Target, an antitoxin Xre/MbcA/ParS toxin-binding domain-containing protein from Rhodobacterales (possibly a single domain of it): MKQIELLSHPTFRKLMEMRDDDWGDEAALLHWLDQPNRSLGGARPSSCLDEDQDAILASFSAEISQAHHG

Starting binder, a 123-residue nanobody (VHH): QVQLVESGGGLVQAGGSLRLSCAASGSASRALLQGWYRQAPGKERELVAAITSSSERLYADSVKGRFTISRDNAKNTVYLQMNSLKPEDTAVYYCNFLFKIRVGGRRELEDYWGKGTPVTVSS

The predicted pose of the binder on its target:
Amino acid sequence: MKQIELLSHPTFRKLMEMRDDDWGDEAALLHWLDQPNRSLGGARPSSCLDEDQDAILASFSAEISQAHHG
Amino acid sequence: QVQLVESGGGLVQAGGSLRLSCAASGSASRALLQGWYRQAPGKERELVAAITSSSERLYADSVKGRFTISRDNAKNTVYLQMNSLKPEDTAVYYCNFLFKIRVGGRRELEDYWGKGTPVTVSS
Repeated sequence: MKQIELLSHPTFRKLMEMRDDDWGDEAALLHWLDQPNRSLGGARPSSCLDEDQDAILASFSAEISQAHHG
Repeated sequence: QVQLVESGGGLVQAGGSLRLSCAASGSASRALLQGWYRQAPGKERELVAAITSSSERLYADSVKGRFTISRDNAKNTVYLQMNSLKPEDTAVYYCNFLFKIRVGGRRELEDYWGKGTPVTVSS
């Protein structure tokens, strides 16, 4: 999925809503979506937004919880 | 409440240029994401250009190199410079501002849309 298409995707919108104010910005979220993700078996979330929405949301929820345990 | 007013649309010959503006009035809250969508008759609305809160700019392939999104935060205004226009760029162009707001302690997203400004590119 092209990056511009991510910005209007319902999953991306939900991730922006979940994101804490002190977690990165929209660019950081785009970057996170484009990185290999262990919870997805090494797939990039941006390549499977439609297929693995729940897994992506769960992985991000864990990411932001971990960021608060500094 | 935020109101968005687009301007700068119109009729132009192929190869020409237009500059669209989208001015926001109301609450001074900073938008997370601002963008320009377009919709041609019988087609789905598509996002063609976006600018993030950190000023990262993204473009659809169909407009890359021809369109430039920019922002003036002091004026709460977003621009779309459209160069080398083609008949296939004919559409109604809508601006969109996306905000994160707090409702009862929860974070929610809120979209605001302009009414649209028609652009017609004749051959």

The target site comprised helical residues, including Gln3, Ile4, Leu7, Arg13, Met16, Glu17, Glu26 and Ala27, and loop residues such as Lys2, Arg19, Asp20, Asp21 and Asp25. Numbering is sequential along each chain and follows no antibody scheme. All structures and effects on binding were computed, not measured. Each candidate was made from, and compared with, the best design so far, termed the reference.

## Candidate 1: L109N

Binder Leu109, in CDR3, rested against target Arg13, Met16 and Glu17. Predicted binding deteriorated sharply after L109N. No reliable complex emerged. Asparagine is close to leucine in size but polar, so it probably suited the nonpolar portions of these side chains poorly.

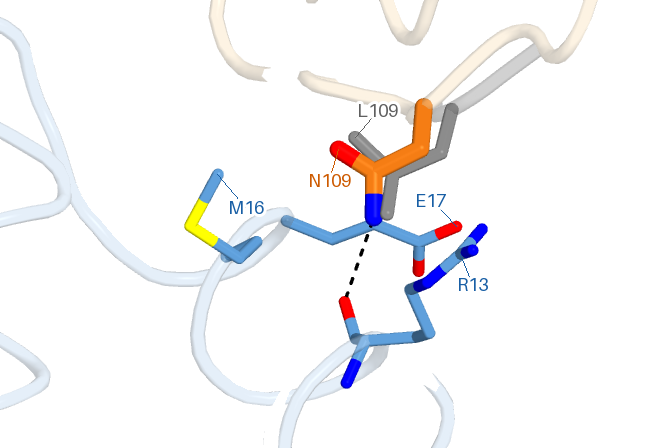
L109N beside target Arg13, Met16 and Glu17, with the old side chain in gray, the new one in orange and target residues in blue. Each close-up shows one of several predicted models, with close polar atoms joined by dashes; the text follows the consensus of the predictions, so the two can differ.

## Candidate 2: R107P

Binder Arg107, in CDR3, formed a salt bridge with target Asp20 and a hydrogen bond to the Met18 backbone. R107P was classified as affinity-neutral in the prediction and was not retained. Proline only grazed target Glu17, but binder Lys100 gained a hydrogen bond to that residue's backbone, possibly offsetting the loss.

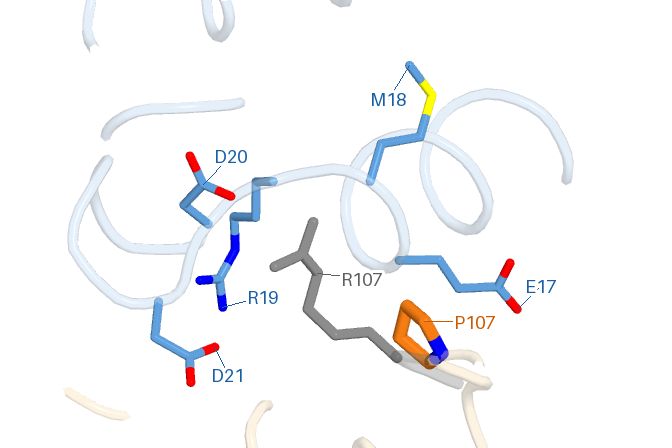
R107P beside target residues Glu17 to Asp21.

## Candidate 3: L58R+D111G

Binder Leu58 (CDR2) contacted target Gln3, Leu7 and Leu30, and binder Asp111 (CDR3) paired with target Arg13. With L58R+D111G, expected binding went down steeply. The binder could not be placed with confidence. Either a charge on a nonpolar patch or the missing salt bridge could have been responsible.

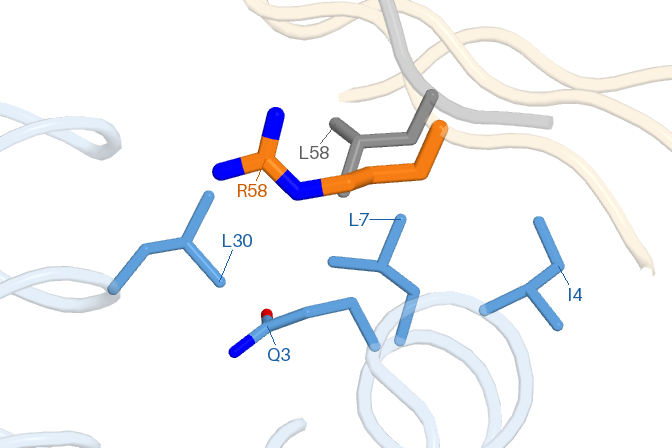
L58R beside target Gln3, Ile4, Leu7 and Leu30.

## Candidate 4: S53T+R107F

Binder Ser53 (CDR2) hydrogen-bonded to target Glu26, while binder Arg107 engaged target Met18 and Asp20. In the prediction, S53T+R107F was a setback. Threonine preserved the Glu26 bonds, whereas phenylalanine merely brushed target Glu17. Losing the arginine contacts may have contributed, although proline had been tolerated there and neither change was tested alone.

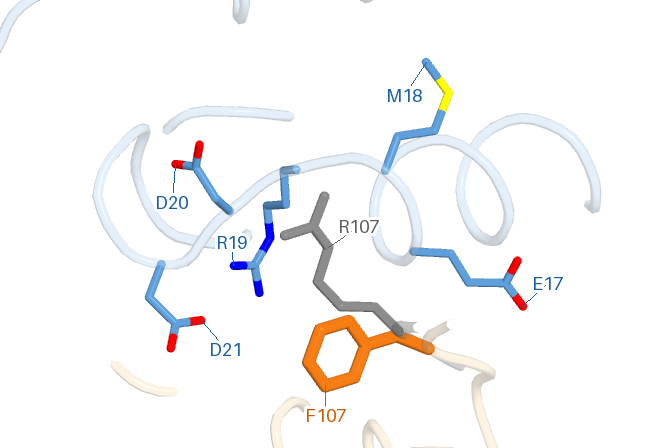
R107F beside target residues Glu17 to Asp21.

## Candidate 5: L109R

This change again replaced binder Leu109, which lay against target Arg13, Met16 and Glu17. The L109R variant showed greatly reduced predicted binding. Its placement was uncertain. Although arginine might have paired with Glu17, it would also have brought positive charge near Arg13 and removed a compact hydrophobic contact.

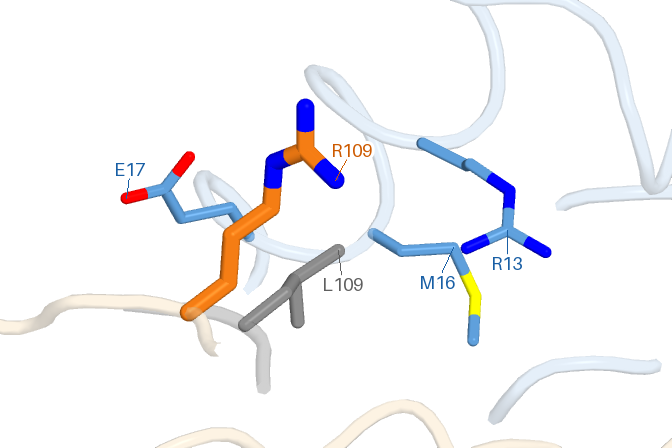
L109R beside target Arg13, Met16 and Glu17.

## Candidate 6: L98R+L109D

Binder Leu98 and Leu109, both in CDR3, shared contacts with target Arg13 and Met16, and Leu109 also reached Glu17. Modelled binding deteriorated after L98R+L109D. No dependable pose was obtained. Two charges probably made a poor cover for the methionine, though their effects could not be separated.

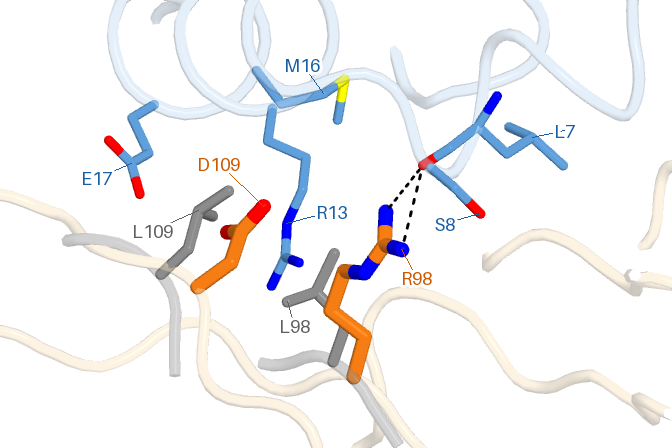
L98R+L109D beside target Leu7, Ser8, Arg13, Met16 and Glu17.

## Candidate 7: L58P

Binder Leu58 spanned target Gln3, Leu7 and Leu30. L58P was predicted to be affinity-reducing. Proline contacted target Gln3 and Ile4 but neither leucine, and the binder also lost its Ser54 bond to target Asp25 and its Leu98 contact with target Met16. The short, rigid ring probably lacked leucine's reach and may have shifted the binder.

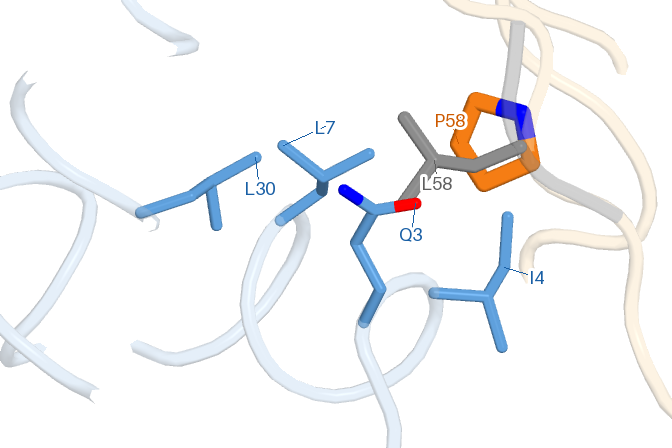
L58P beside target Gln3, Ile4, Leu7 and Leu30.

## Candidate 8: L109F

Binder Leu109, adjoining target Arg13, Met16 and Glu17, was exchanged for an aromatic residue. With L109F, computed binding fell heavily. The complex could not be modelled reliably. Hydrophobicity alone therefore seemed insufficient, and the ring may have been too bulky or too flat for this position.

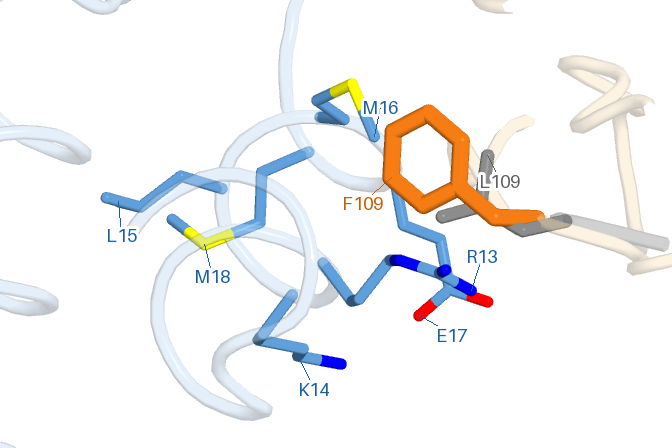
L109F, overlaid on the reference pose, beside target residues Arg13 to Met18.

## Candidate 9: L33I+T52L

Binder Leu33 (CDR1) touched target Leu7, and binder Thr52 (CDR2) touched target Glu26. L33I+T52L was a large predicted improvement and became the reference. Ile33 contacted target Leu7, Met16 and Glu26, while Leu52 contacted target Leu7, Glu26 and Ala27. Binder Leu32 also gained contact with target Glu26, and binder Leu58 with target Ile4.

Broader nonpolar packing apparently outweighed the loss of hydrogen bonds from the binder's Ser53 backbone to target Glu26 and from its Ser54 to target Asp25. Neither change could be credited individually.

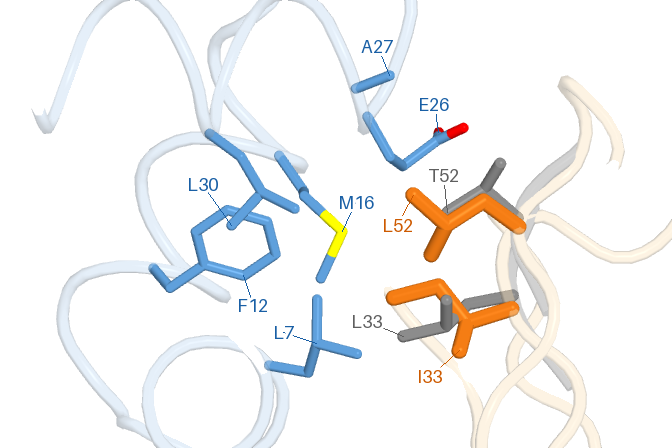
L33I+T52L beside target Leu7, Phe12, Met16, Glu26, Ala27 and Leu30.

## Candidate 10: L32S+L52I

Binder Leu32 (CDR1) leaned on target Glu26, and binder Leu52 on target Leu7, Glu26 and Ala27. Predicted binding remained comparable after L32S+L52I, and the reference stood. Isoleucine kept the same partners, while serine made only marginal contact. A new salt bridge between binder Arg102 and target Asp21 may have compensated.

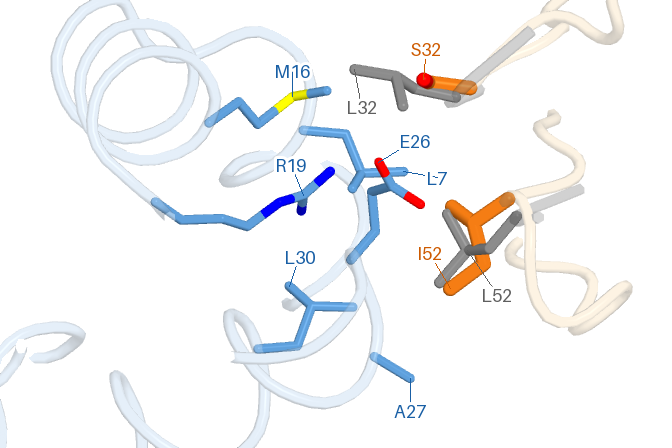
L32S+L52I beside target Leu7, Met16, Arg19, Glu26, Ala27 and Leu30.

## Candidate 11: S55G

Binder Ser55, in CDR2, had no persistent contact with the target. S55G was classified as neutral for predicted affinity and was not kept. Glycine made no steady contact either, consistent with a position outside the interface. The bridge from binder Arg102 to target Asp21 appeared again, without evident benefit.

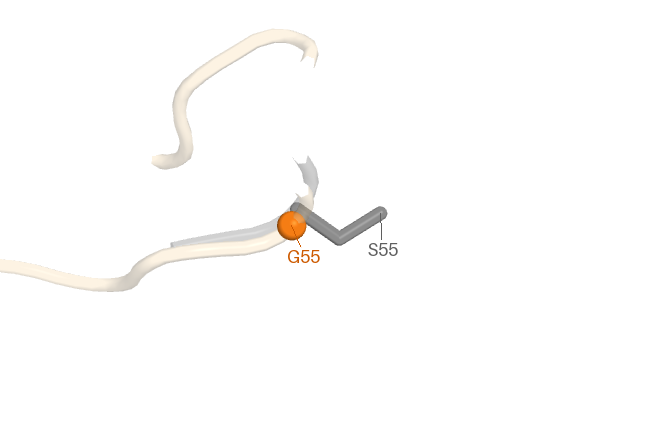
S55G, with no target residue near enough to be drawn.

## Candidate 12: K100R

Binder Lys100, in CDR3, hydrogen-bonded to the backbone of target Met16 and Arg19 and paired with Asp21, despite the like charge of Arg19 nearby. With K100R, expected binding went up, and this candidate became the reference. Arginine kept those interactions and added packing against Arg19, while binder Ser53 lost its bond to target Glu26. The broad, flat guanidinium group probably fitted this loop better while supplying the same charge.

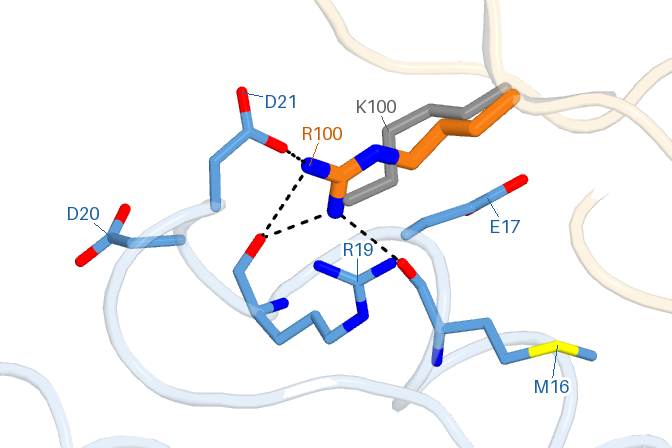
K100R beside target Met16, Glu17, Arg19, Asp20 and Asp21.

## Candidate 13: S54G+L58V

Binder Ser54 (CDR2) lightly touched target Asp25 and Ala27, and binder Leu58 lay against target Gln3, Ile4 and Leu7. S54G+L58V was a predicted setback. Valine kept all of those leucine's partners and glycine still skimmed Asp25, but binder framework Leu47 lost contact with target Leu7. Looser packing or a more flexible loop may have outweighed the hydrogen bonds regained between binder Ser53 and target Glu26.

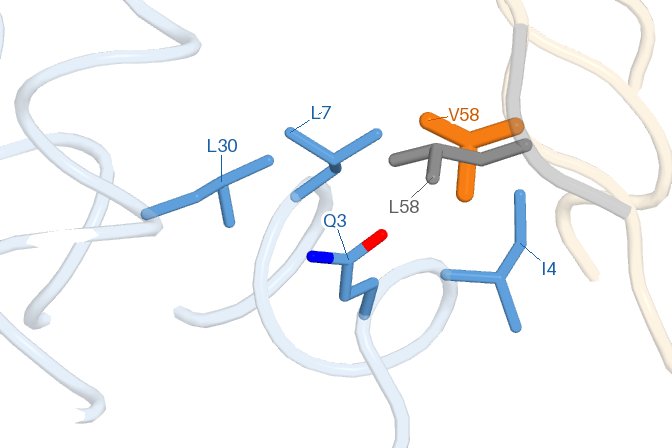
L58V beside target Gln3, Ile4, Leu7 and Leu30.

## Candidate 14: R107Q

Binder Arg107 contacted target Glu17, bonded to the Met18 backbone and paired with Asp20. The R107Q variant showed reduced binding in the model. Glutamine only skirted target Glu17 and Arg19, and binder Arg100 no longer packed against Arg19. The lost salt bridge may have mattered in this reference, but the contacts did not fully explain why proline had been tolerated earlier.

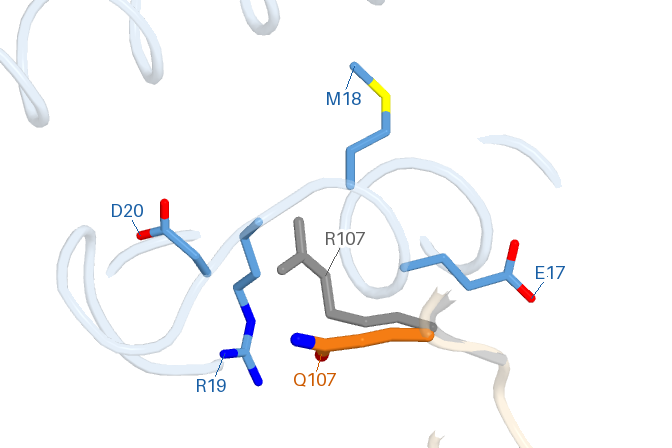
R107Q beside target residues Glu17 to Asp20.

## Candidate 15: L52I+E56P

Binder Leu52 contacted target Leu7, Glu26 and Ala27, while binder Glu56 (CDR2) grazed target Gln3 and Ala27. Computed binding deteriorated after L52I+E56P. Isoleucine retained its partners, proline made no lasting contact, and binder Ile33 lost touch with target Glu26. Since L52I had been tolerated alongside L32S, distortion of CDR2 by proline was a plausible but untested cause.

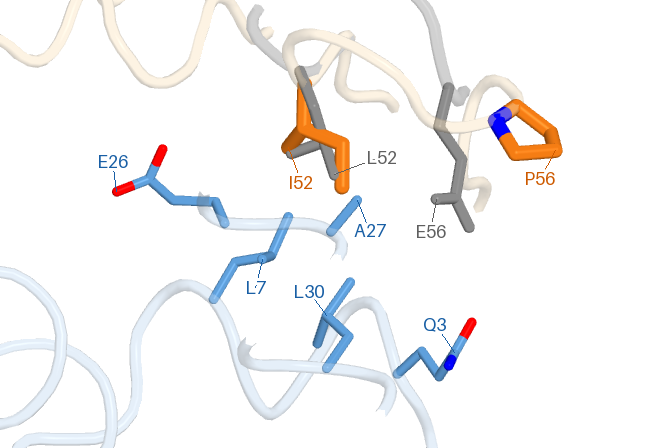
L52I+E56P beside target Gln3, Leu7, Glu26, Ala27 and Leu30.

## Candidate 16: Y59V

Binder Tyr59, in CDR2, made only glancing contact with target Ile4. Y59V was predicted to be affinity-neutral and was not adopted. Valine touched Ile4 just as lightly, suggesting that the aromatic ring contributed little.

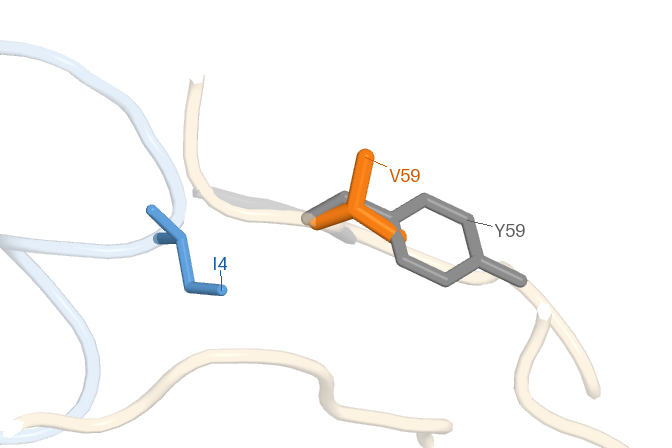
Y59V beside target Ile4.

## Candidate 17: Y59F

This change removed only the hydroxyl of binder Tyr59, at the fringe of target Ile4. With Y59F, expected binding stayed about level, leaving the reference in place. Phenylalanine kept the faint contact, so the hydroxyl also appeared dispensable.

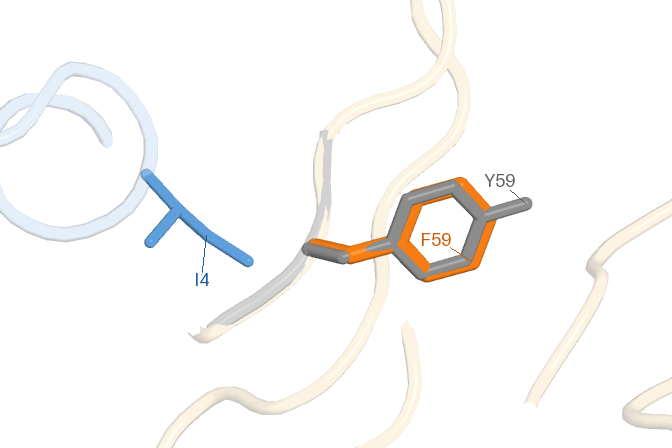
Y59F beside target Ile4.

## Candidate 18: L98F+L109V

Binder Leu98 contacted target Met16, and binder Leu109 covered target Arg13, Met16 and Glu17. L98F+L109V was a major predicted setback. Phenylalanine reached Arg13 and Met16, but valine retained only Glu17, and binder Ile33 lost contact with Met16. The shorter valine may have underfilled its site, in keeping with the earlier sensitivity of position 109, although crowding by phenylalanine could also have contributed.

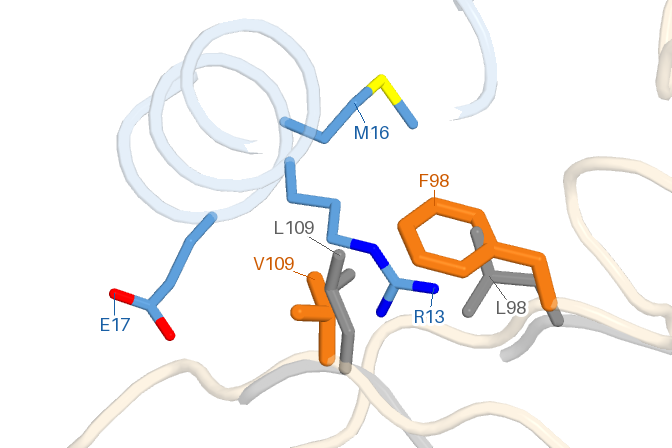
L98F+L109V beside target Arg13, Met16 and Glu17.

## Final design

The best design was candidate 12, carrying L33I+T52L+K100R. Its predicted binding was far better than that of the starting nanobody, and its interface was modelled with confidence.

Final sequence: QVQLVESGGGLVQAGGSLRLSCAASGSASRALIQGWYRQAPGKERELVAAILSSSERLYADSVKGRFTISRDNAKNTVYLQMNSLKPEDTAVYYCNFLFRIRVGGRRELEDYWGKGTPVTVSS

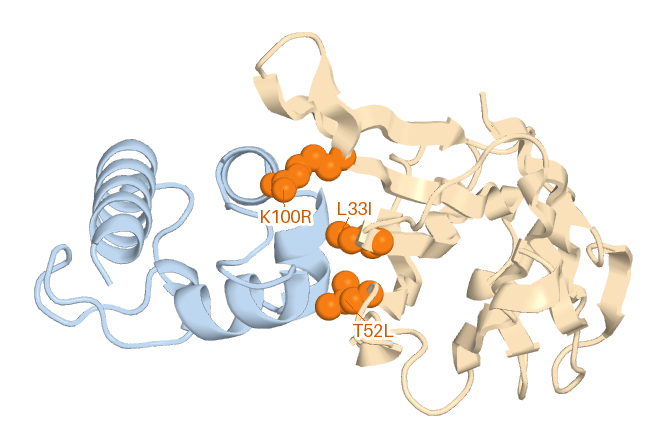
The whole final complex, with the target in pale blue, the binder in pale orange and side chains that differ from the start as orange spheres.

## What the predictions favor

The predictions favored aliphatic side chains over the target's helical surface. Binder Ile33 and Leu52 together covered target Leu7, Met16, Glu26 and Ala27, while binder Leu47 and Leu58 met target Ile4 and Leu7. Binder Leu98 and Leu109 lay against target Met16. Leucine appeared especially important at 109, where every candidate bearing a polar, charged, aromatic or shorter replacement fared worse.

Around this core, the favored design used complementary charges. Arginine was preferred to lysine at binder position 100, facing the target's loop backbone and Asp21, and to glutamine at 107, facing target Asp20. Binder Asp61 and Asp111 paired with target Lys2 and Arg13, although neither was tested alone.

Binder positions 55 and 59 tolerated the changes tried but offered no gain. The predictions argued against replacing Leu109, putting charges in place of the interface leucines, shortening Leu58 or introducing proline into CDR2, though several of these cautions rested on paired changes.